Reading a Predicted Interface: Questions and Answers on a Minibinder for a RelE/ParE Family Toxin

The target is a type II toxin-antitoxin system RelE/ParE family toxin from Nocardiopsis rhodophaea, possibly one domain of it. Structures and outcomes alike are computed, not measured: every verdict on binding here goes back to a score given to a predicted interface.

Target sequence: MSDDNPIVYHVAYDSLARKELSRLDKSSARRVHAAVLALAKDPRPRGCRQLKGYPGMWRSRVGGYRVVYRIDDGRLTVLALRVAHRREVFRKY
Starting binder, 90 residues: SKEDEKAVKEFMKELKKEEPLSEGEKIERVLKRAEKNKGLRKLLKKEIKNIKAIADKDDYKGFDEDDRNMMINMVVAMKILEKYGLLPKQ

A model of the two together, with the target as the first chain:
């Protein structure tokens, strides 16, 4: 019986996301980091959203921040790509 | 135009010489270069149009405009980098 064997993903930060995390105040950084680590056991937590057009790219919200991450189900990995404040404005093309 | 295509290829060669860069750093380079590279801006706009043509309305439900812009820009930049061999294929 293998249906009760939990799947655990390896979680890592992209260099950019790590830099962005280091810019947050300590309490926000701890909240975001805890949420990112939790992706190891639940890579698609409640409230996450996927954007169609690129497989495996997801966004989750942690307080006033957005964490953009990639899930690779084949390799069982999660890569946090961005940590951005929800009020940060992004260019519209 | 061929001038626009050449400018994009030159940027990609420049970016490849800058390695090692992380996936996020490459994405940032693409989006920043688009401020002054007309060919790259055109390519971004084309790829955004392509994504919107295949997404349904529910794919954007619950995103505010800045979330959508951030996500779309990142996805498109990644698709462009993958096309030029600067990120692994998915």
């Amino acid at each position: 019986m293998s249906d009760d064997n939990p799947i655990v993903y390896h979680v890592a930060y992209d260099s950019l996301a790590r830099k962005e995390l280091s810019r947050l105040d300590k309490s926000s950084a701890r909240r975001v980091h805890a949420a990112v680590l939790a992706l190891a056991k639940d890579p698609r937590p409640r409230g996450c959203r996927q954007l169609k057009g690129y497989p495996g790219m997801w966004r989750s919200r942690v307080g006033g921040y957005r964490v953009v991450y990639r899930i690779d189900d084949g390799r069982l990995t999660v890569l946090a790509l961005r940590v951005a404040h929800r009020r940060e404005v992004f260019r519209k093309y | 135009s061929k001038e626009d295509e050449k400018a994009v290829k030159e940027f990609m060669k420049e970016l490849k010489k800058e390695e090692p860069l992380s996936e996020g750093e490459k994405i940032e380079r693409v989006l920043k270069r688009a401020e002054k590279n007309k060919g790259l801006r055109k390519l971004l706009k084309k790829e955004i149009k392509n994504i919107k043509a295949i997404a349904d309305k529910d794919d954007y439900k619950g995103f505010d405009e800045d979330d959508r812009n951030m996500m779309i820009n990142m996805v498109v930049a990644m698709k462009i980098l993958e096309k030029y061999g600067l990120l692994p294929k998915q």

In the starting model, three binder helices meet the target. Near the start of helix 2, the backbones of Glu23 and Gly24 hydrogen-bond to the target's Asp14, and the Glu23 side chain forms a salt bridge with the target's Arg70. Ala34, Leu44, Lys45 and Ile48, on helices 2 and 3, surround the target's Tyr93. Helix 4 crosses the target's strands: Asp67 pairs with target Arg61 and Arg66, Met74 lies on target Val68, Leu81 and Arg82, and Met78 covers target Tyr54 and Met57. This is the first baseline.

1. Problem: Glu82, near the end of helix 4, only grazes the target's Tyr54. What does Glu82Pro do?
Solution: The predicted effect is negative, and the baseline stays. Pro82 has no lasting contact with the target. Elsewhere, Asp67 stops packing against target Arg66 and Asn69 leaves target Lys92, while Ser22 and Glu25 gain hydrogen bonds to target Ser15. Proline fits poorly within a helix, so a disturbed helix end is a likely reason.

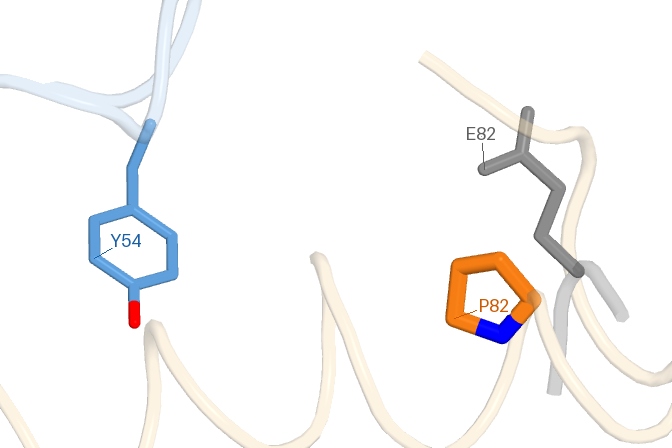
Close-up of Glu82Pro beside the target's Tyr54, with the old side chain gray, the new one orange and the target's residues blue. Only one of the repeated predictions is pictured each time, with dashes for its possible hydrogen bonds; the text follows the consensus of the predictions, so the two can differ.

2. Problem: Three contacts lie far apart: Glu28 (helix 2) on target Leu16, Asp59 (a loop) on target Lys52, and Gln90 (the C-terminus) on target Tyr54. What happens with Glu28Leu/Asp59Gln/Gln90Leu?
Solution: The design is predicted to bind about as well as the baseline, which is kept. Leu28 still covers target Leu16, Gln59 touches target Gln50 and Lys52 only lightly, and Leu90 reaches target Pro55 as well as Tyr54. These contacts change little, in keeping with the flat result, though effects that cancel out cannot be excluded.

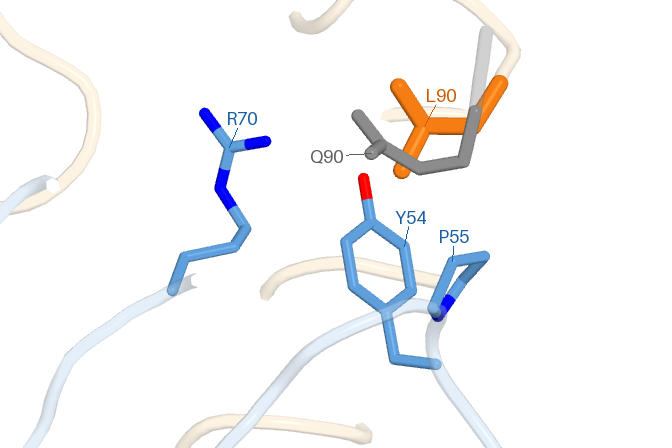
Close-up of Gln90Leu with the target's Tyr54, Pro55 and Arg70.

3. Problem: Glu23 holds target Arg70 by a salt bridge and rests on target Leu81. On helix 4, Asp66 lies against target Val89, and Met74 covers target Val68, Leu81 and Arg82. What follows from Glu23Arg/Asp66Trp/Met74Leu?
Solution: This is a far poorer predicted binder, and the baseline stays. Arg23 now sits near target Arg70, positive beside positive. Trp66 spreads over several target residues, among them Arg66, Arg86 and Phe90, and Leu74 keeps all of Met74's contacts. The like charges at position 23 are a plausible cause, but the three substitutions are not separated here.

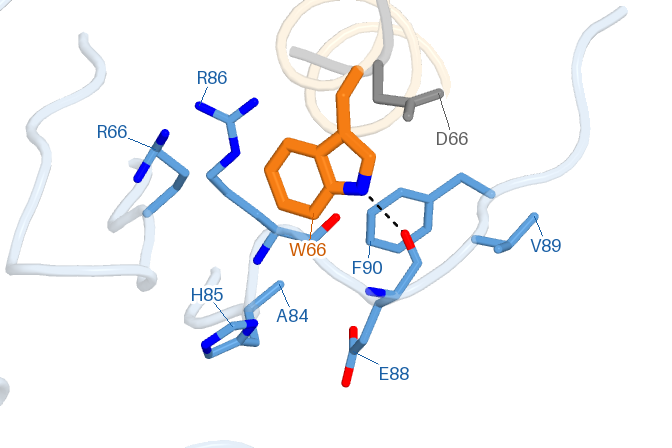
Close-up of Asp66Trp with the target's Arg66, Ala84, His85, Arg86, Glu88, Val89 and Phe90.

4. Problem: Met74, in the middle of helix 4, packs against target Val68, Leu81 and Arg82. How does Met74Glu fare, with a carboxylate facing that mixed patch?
Solution: It is a poorer predicted binder than the baseline, which does not change. Glu74 gains a salt bridge with target Arg82 but gives up Val68 and Leu81. The likely reason is that a charged side chain suits those two greasy neighbors badly, and one new ion pair does not make up for it.

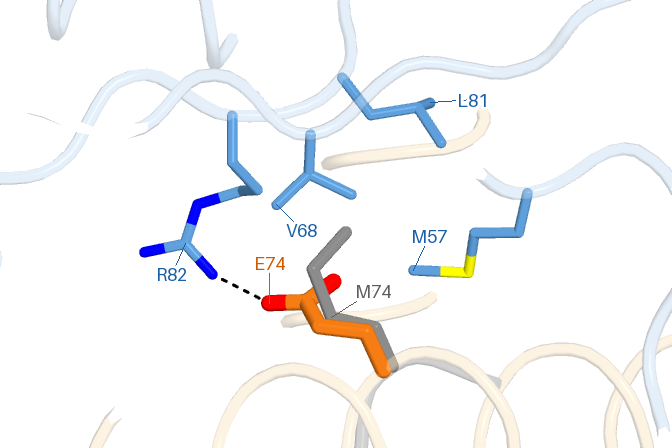
Close-up of Met74Glu with the target's Met57, Val68, Leu81 and Arg82.

5. Problem: Ile51, on helix 3, packs against the target's Gly53 in a loop. Does the longer, more flexible side chain of Ile51Met matter?
Solution: No clear change is predicted, so the baseline is retained. Met51 lies on target Leu51 instead of Gly53, and Glu82 picks up a hydrogen bond to target Tyr54. One hydrophobic side chain has replaced another, which probably explains why so little moves.

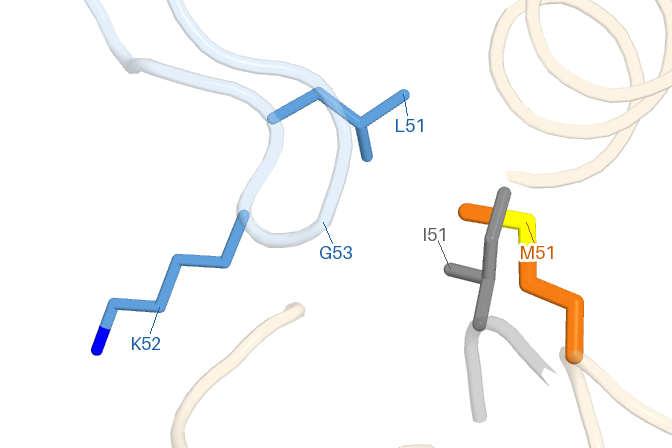
Close-up of Ile51Met with the target's Leu51, Lys52 and Gly53.

6. Problem: Asp67, on helix 4, forms salt bridges with target Arg61 and Arg66. What if Asp67Trp trades that charge for a large aromatic ring?
Solution: The prediction is level with the baseline, which stays in place. Trp67 packs on target Arg66, Val68 and Ala84, while Phe63 shifts from target Arg49 to Arg66. The broad ring surface may offset the lost ion pairs.

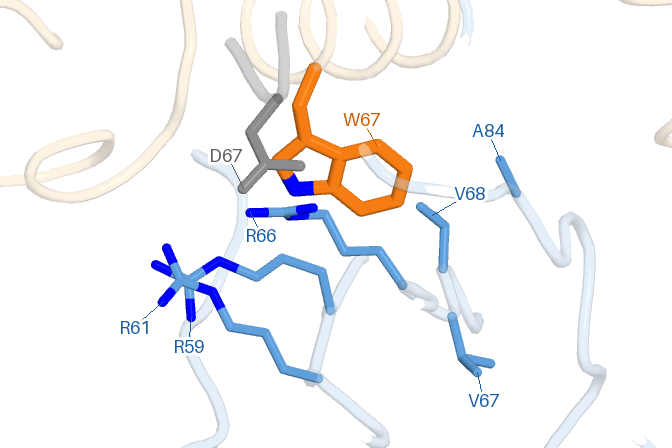
Close-up of Asp67Trp with the target's Arg59, Arg61, Arg66, Val67, Val68 and Ala84.

7. Problem: Gly24 (helix 2) and Lys61 (a loop) use their backbones to hydrogen-bond to target Asp14 and Arg49, and Lys79 (helix 4) packs on target Tyr54. What comes of Gly24Asp/Lys61His/Lys79Ile?
Solution: The predicted effect is strongly negative, and the baseline holds. The whole binder shifts on the target. Asp24 and His61 make only faint contacts, Ile79 stays on target Tyr54, and Glu23 loses both its backbone bond to target Asp14 and its salt bridge with target Arg70. Asp24 would bring negative charge near negative Asp14, a possible cause, although the substitutions were made together.

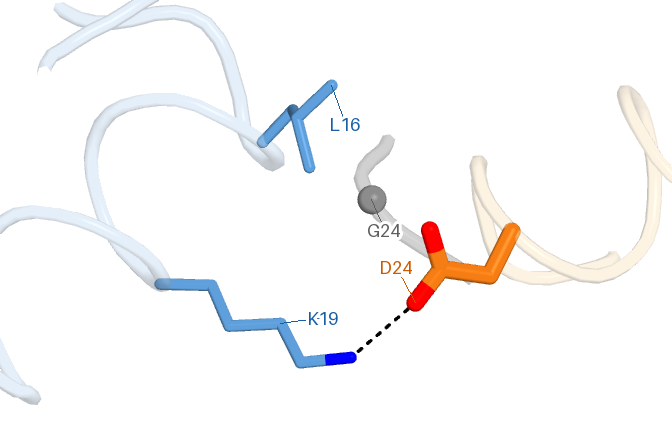
Close-up of Gly24Asp with the target's Leu16 and Lys19, the old binder laid onto the new pose.

8. Problem: Met78, toward the end of helix 4, packs on target Tyr54 and Met57, with target Arg70 nearby. What does Met78Arg do there?
Solution: This is a better predicted binder, and it becomes the baseline. The listed contacts do not explain why: Arg78 loses Met78's packing and sits close to target Arg70, a like charge. Met71 does now reach target Met57, covering part of what Met78 left.

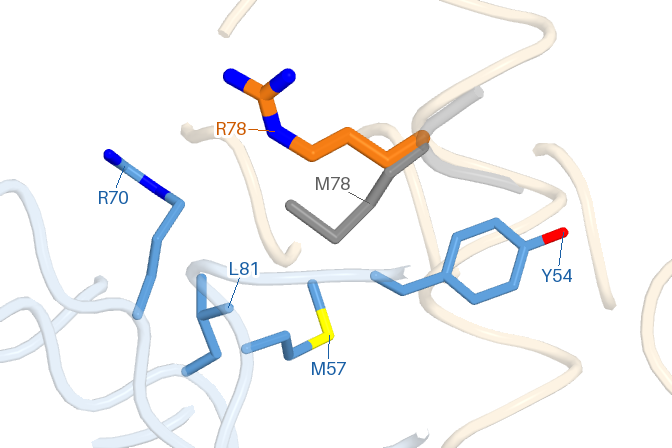
Close-up of Met78Arg with the target's Tyr54, Met57, Arg70 and Leu81.

9. Problem: In the new baseline, Asp67 forms salt bridges with target Arg59, Arg61 and Arg66. Asp67Asn keeps the size and removes the charge. Is that enough?
Solution: The design is a poorer predicted binder, so the baseline carrying Arg78 remains. Asn67 keeps a hydrogen bond and packing to target Arg66 but has no salt bridges, and Met74 no longer rests on target Met57. Losing negative charge among three arginines is the probable reason; unlike tryptophan, asparagine brings no large surface in exchange.

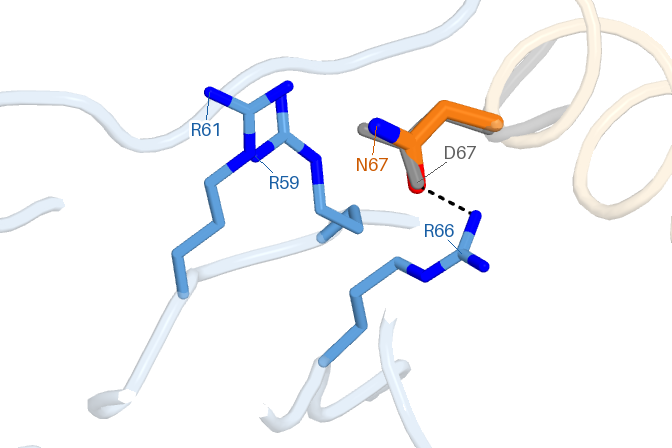
Close-up of Asp67Asn with the target's Arg59, Arg61 and Arg66.

10. Problem: Glu35 (helix 2) lightly touches target Arg91, Tyr60 (a loop) packs on target Leu51, and Asp66 (helix 4) packs on target Val89. What is the effect of Glu35Phe/Tyr60Asp/Asp66Gly?
Solution: The predicted effect is positive, and all three substitutions join the baseline. Phe35 packs on target Arg91 and Tyr93, and Leu31 now rests on Tyr93 too. Asp60 and Gly66 make only light contacts, while Asp64 gains a salt bridge with target Arg66. Added aromatic packing around Tyr93 is a likely contributor, but the gain belongs to the set.

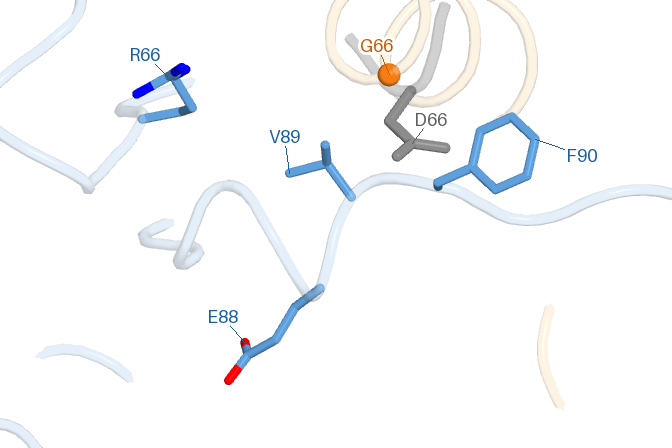
Close-up of Asp66Gly with the target's Arg66, Glu88, Val89 and Phe90.

11. Problem: On helix 2, Glu25 skims target Asp14, Ser15 and Leu16, and Glu28 packs on target Leu16. On helix 3, Leu44 packs on target Tyr93. What does Glu25Lys/Glu28Tyr/Leu44Glu bring?
Solution: It is a much poorer predicted binder, and the baseline stays. The model no longer places the binder reliably, so no new contacts can be read. Putting a charge at Leu44, beside an aromatic ring, may contribute, but nothing here isolates it.

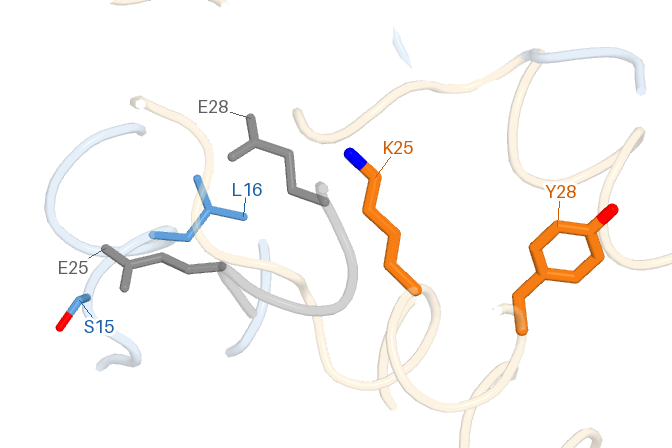
Close-up of Glu25Lys and Glu28Tyr near the target's Ser15 and Leu16, with the variant laid onto the earlier design's pose.

12. Problem: Glu23 bonds through its backbone to target Asp14, pairs with target Arg70 and packs on target Leu81. What does Glu23Lys do on its own?
Solution: The prediction drops sharply, and the baseline is unchanged. No dependable placement of the binder remains. A single substitution is responsible this time, and the probable reason is charge: lysine would set a positive group against Arg70 where glutamate offered a negative one.

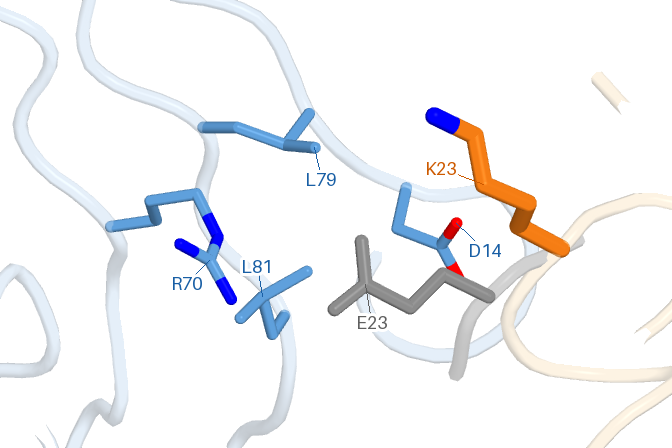
Close-up of Glu23Lys with the target's Asp14, Arg70, Leu79 and Leu81.

13. Problem: In the baseline, Phe35 packs on target Arg91 and Tyr93, Asp60 lightly touches target Leu51 and Lys52, and Arg78 sits near target Arg70. What happens when Phe35Glu/Asp60Tyr/Arg78Met restores the starting residues at all three positions?
Solution: The result is a poorer predicted binder, and the baseline is kept. Met78 regains target Tyr54 and Met57, but Glu35 barely meets Arg91, Tyr60 has no steady contact, and Leu31 leaves target Tyr93. Lost packing around Tyr93 may be part of the cause; the individual shares are unknown.

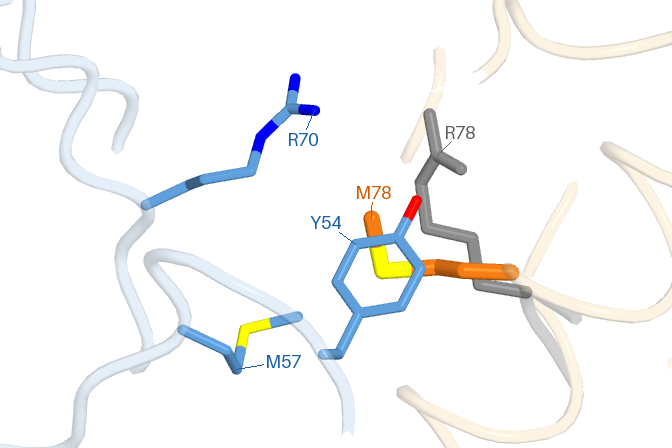
Close-up of Arg78Met with the target's Tyr54, Met57 and Arg70.

14. Problem: Asp56 (helix 3) has no steady contact with the target. On helix 4, Ile72 packs on target Leu51, and Val75 on target Leu51, Tyr54 and Met57. What does Asp56Ser/Ile72Phe/Val75Leu change?
Solution: The predicted effect is negative, leaving the baseline as it was. Phe72 and Leu75 keep the same target neighbors, yet Leu31 and Phe35 both stop packing on target Tyr93. Perhaps the bulkier side chains on helix 4 unsettle the fit elsewhere, but the contacts do not prove it.

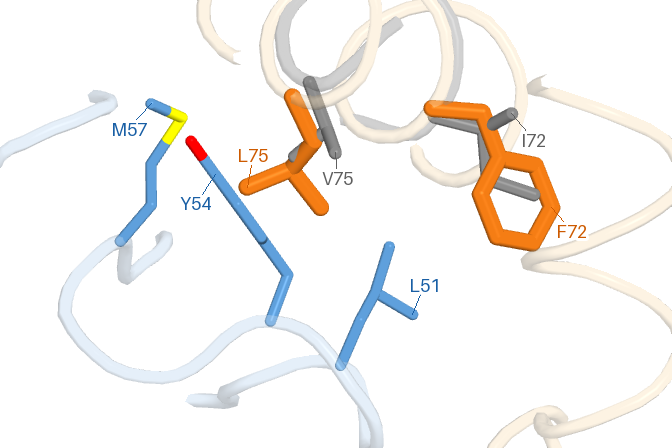
Close-up of Val75Leu and Ile72Phe with the target's Leu51, Tyr54 and Met57.

15. Problem: Glu23 again pairs with target Arg70. On helix 4, Arg68 skims target Leu51, and Met70 packs on target Arg66 and Val68. How does Glu23Lys/Arg68Lys/Met70Leu perform?
Solution: It is a far poorer predicted binder, and the baseline remains. The binder's position again cannot be modelled with confidence. Glu23Lys alone already gave a large loss on this same baseline, so it is enough to account for the result; what the milder substitutions at 68 and 70 do stays hidden.

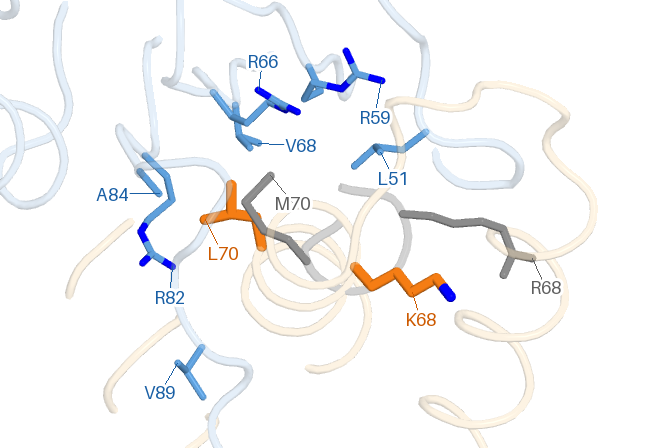
Close-up of Met70Leu and Arg68Lys with the target's Leu51, Arg59, Arg66, Val68, Arg82, Ala84 and Val89.

16. Problem: Glu28 packs on target Leu16, Ile51 currently has no steady contact, and Val75 packs on target Leu51, Tyr54 and Met57. What is the effect of Glu28Asp/Ile51Met/Val75Ala?
Solution: A better predicted binder results, and the three substitutions enter the baseline. Asp28 stays on target Leu16, Met51 packs on target Gly53 and Tyr54, and the smaller Ala75 keeps Tyr54 and Met57. Asp60 gains a salt bridge with target Arg49, and Arg78 now packs on Tyr54. Fuller contact around Tyr54 may help, though no single substitution can claim the gain.

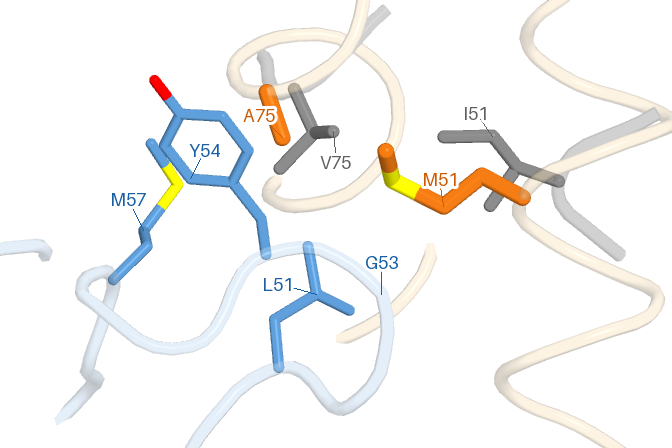
Close-up of Val75Ala and Ile51Met with the target's Leu51, Gly53, Tyr54 and Met57.

17. Problem: Gly24 bonds through its backbone to target Asp14, Phe35 packs on target Arg91 and Tyr93, and Met51 on target Gly53 and Tyr54. What follows from Gly24Lys/Phe35Glu/Met51Ile?
Solution: The predicted effect is strongly negative, and the baseline stands. The model finds no trustworthy placement. Phe35Glu would remove an aromatic partner of Tyr93, one plausible factor, but the data cannot divide the loss among the three.

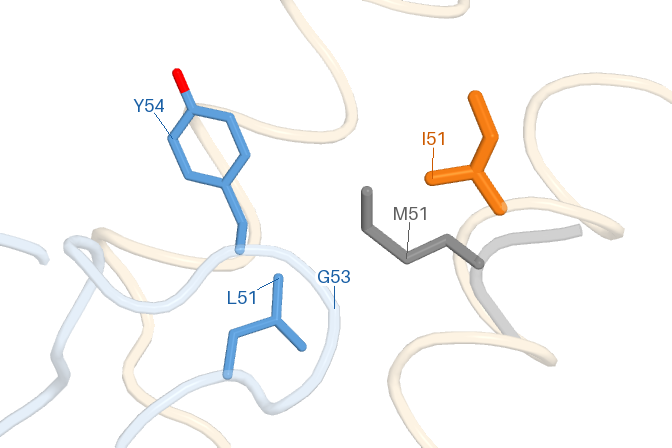
Close-up of Met51Ile near the target's Leu51, Gly53 and Tyr54, with the variant laid onto the earlier design's pose.

18. Problem: Glu23 keeps its salt bridge with target Arg70, Asn69 (helix 4) has no steady contact, and Ala75 packs on target Tyr54 and Met57. What does Glu23Arg/Asn69Leu/Ala75Lys do?
Solution: This design is predicted to bind far less well than the baseline, which is retained. Once more the binder has no reliable position. Arginine at 23 would face target Arg70 with like charge, the likeliest reason given how lysine fared there alone, but the other two substitutions may add to the loss.

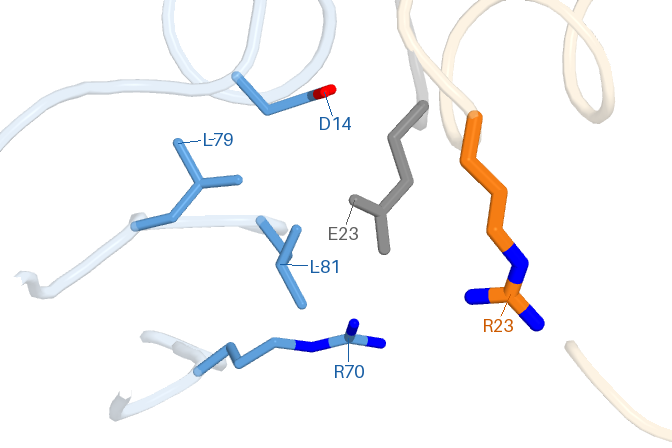
Close-up of Glu23Arg with the target's Asp14, Arg70, Leu79 and Leu81.

19. Problem: Three helix 4 residues sit at the center of the interface. Asp67 pairs with target Arg59, Arg61 and Arg66; Met71 packs on target Leu51, Met57, Trp58, Arg59 and Val68; Met74 covers target Met57, Val68, Leu81 and Arg82. What does Asp67Gln/Met71Trp/Met74Asp do?
Solution: It is a much poorer predicted binder, and the baseline is not replaced. Gln67 loses the salt bridges, Trp71 gives up Met57, Trp58 and Val68, and Asp74 keeps only Arg82, now through a salt bridge. Contacts to target Leu16 and Tyr93 also disappear. The loss of charge at 67 and of greasy packing at 74 fits the decline, without showing which matters more.

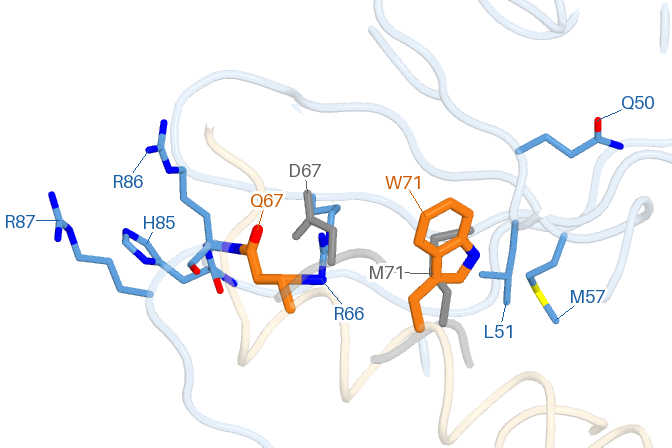
Close-up of Met71Trp and Asp67Gln with the target's Gln50, Leu51, Met57, Arg66, His85, Arg86 and Arg87.

The best design overall is therefore the baseline that took in Glu28Asp/Ile51Met/Val75Ala, on top of Met78Arg and Glu35Phe/Tyr60Asp/Asp66Gly. It is a far better predicted binder than the starting design.

Final binder sequence: SKEDEKAVKEFMKELKKEEPLSEGEKIDRVLKRAFKNKGLRKLLKKEIKNMKAIADKDDDKGFDEGDRNMMINMAVARKILEKYGLLPKQ

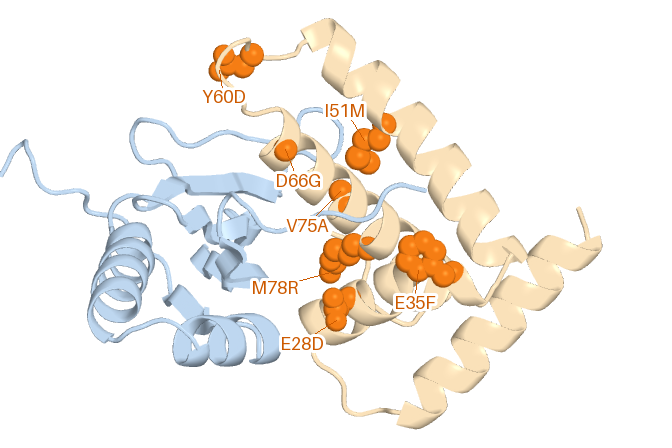
The whole final complex, with the target pale blue, the binder pale orange and the side chains that differ from the start shown as orange spheres.

What does this target want from a binder? The predictions favor negative charge facing its arginines. Glu23, opposite target Arg70, is the clearest case: lysine alone brings a large predicted loss, and arginine appears only in sets that fail badly. Asp67 suits target Arg59, Arg61 and Arg66; asparagine is worse there, while tryptophan held level in the starting design. Position 74 calls for an uncharged, greasy side chain against target Val68 and Leu81, since glutamate alone is worse.

Around target Tyr93, the predictions favor hydrophobic and aromatic packing from Leu31, Ala34, Phe35, Leu44 and Ile48, though Phe35 was only ever tested alongside other substitutions. Around target Tyr54, they favor Met51, Ala75 and Arg78. Arg78 improved the prediction by itself, for reasons the contacts leave open; Met51 made no clear difference alone, and Ala75 was never tested alone.

Gly24 is best left alone, with some doubt: its backbone meets target Asp14, and both sets that changed it did much worse. The things to avoid are positive charge at 23, acidic side chains at 74 and proline at 82.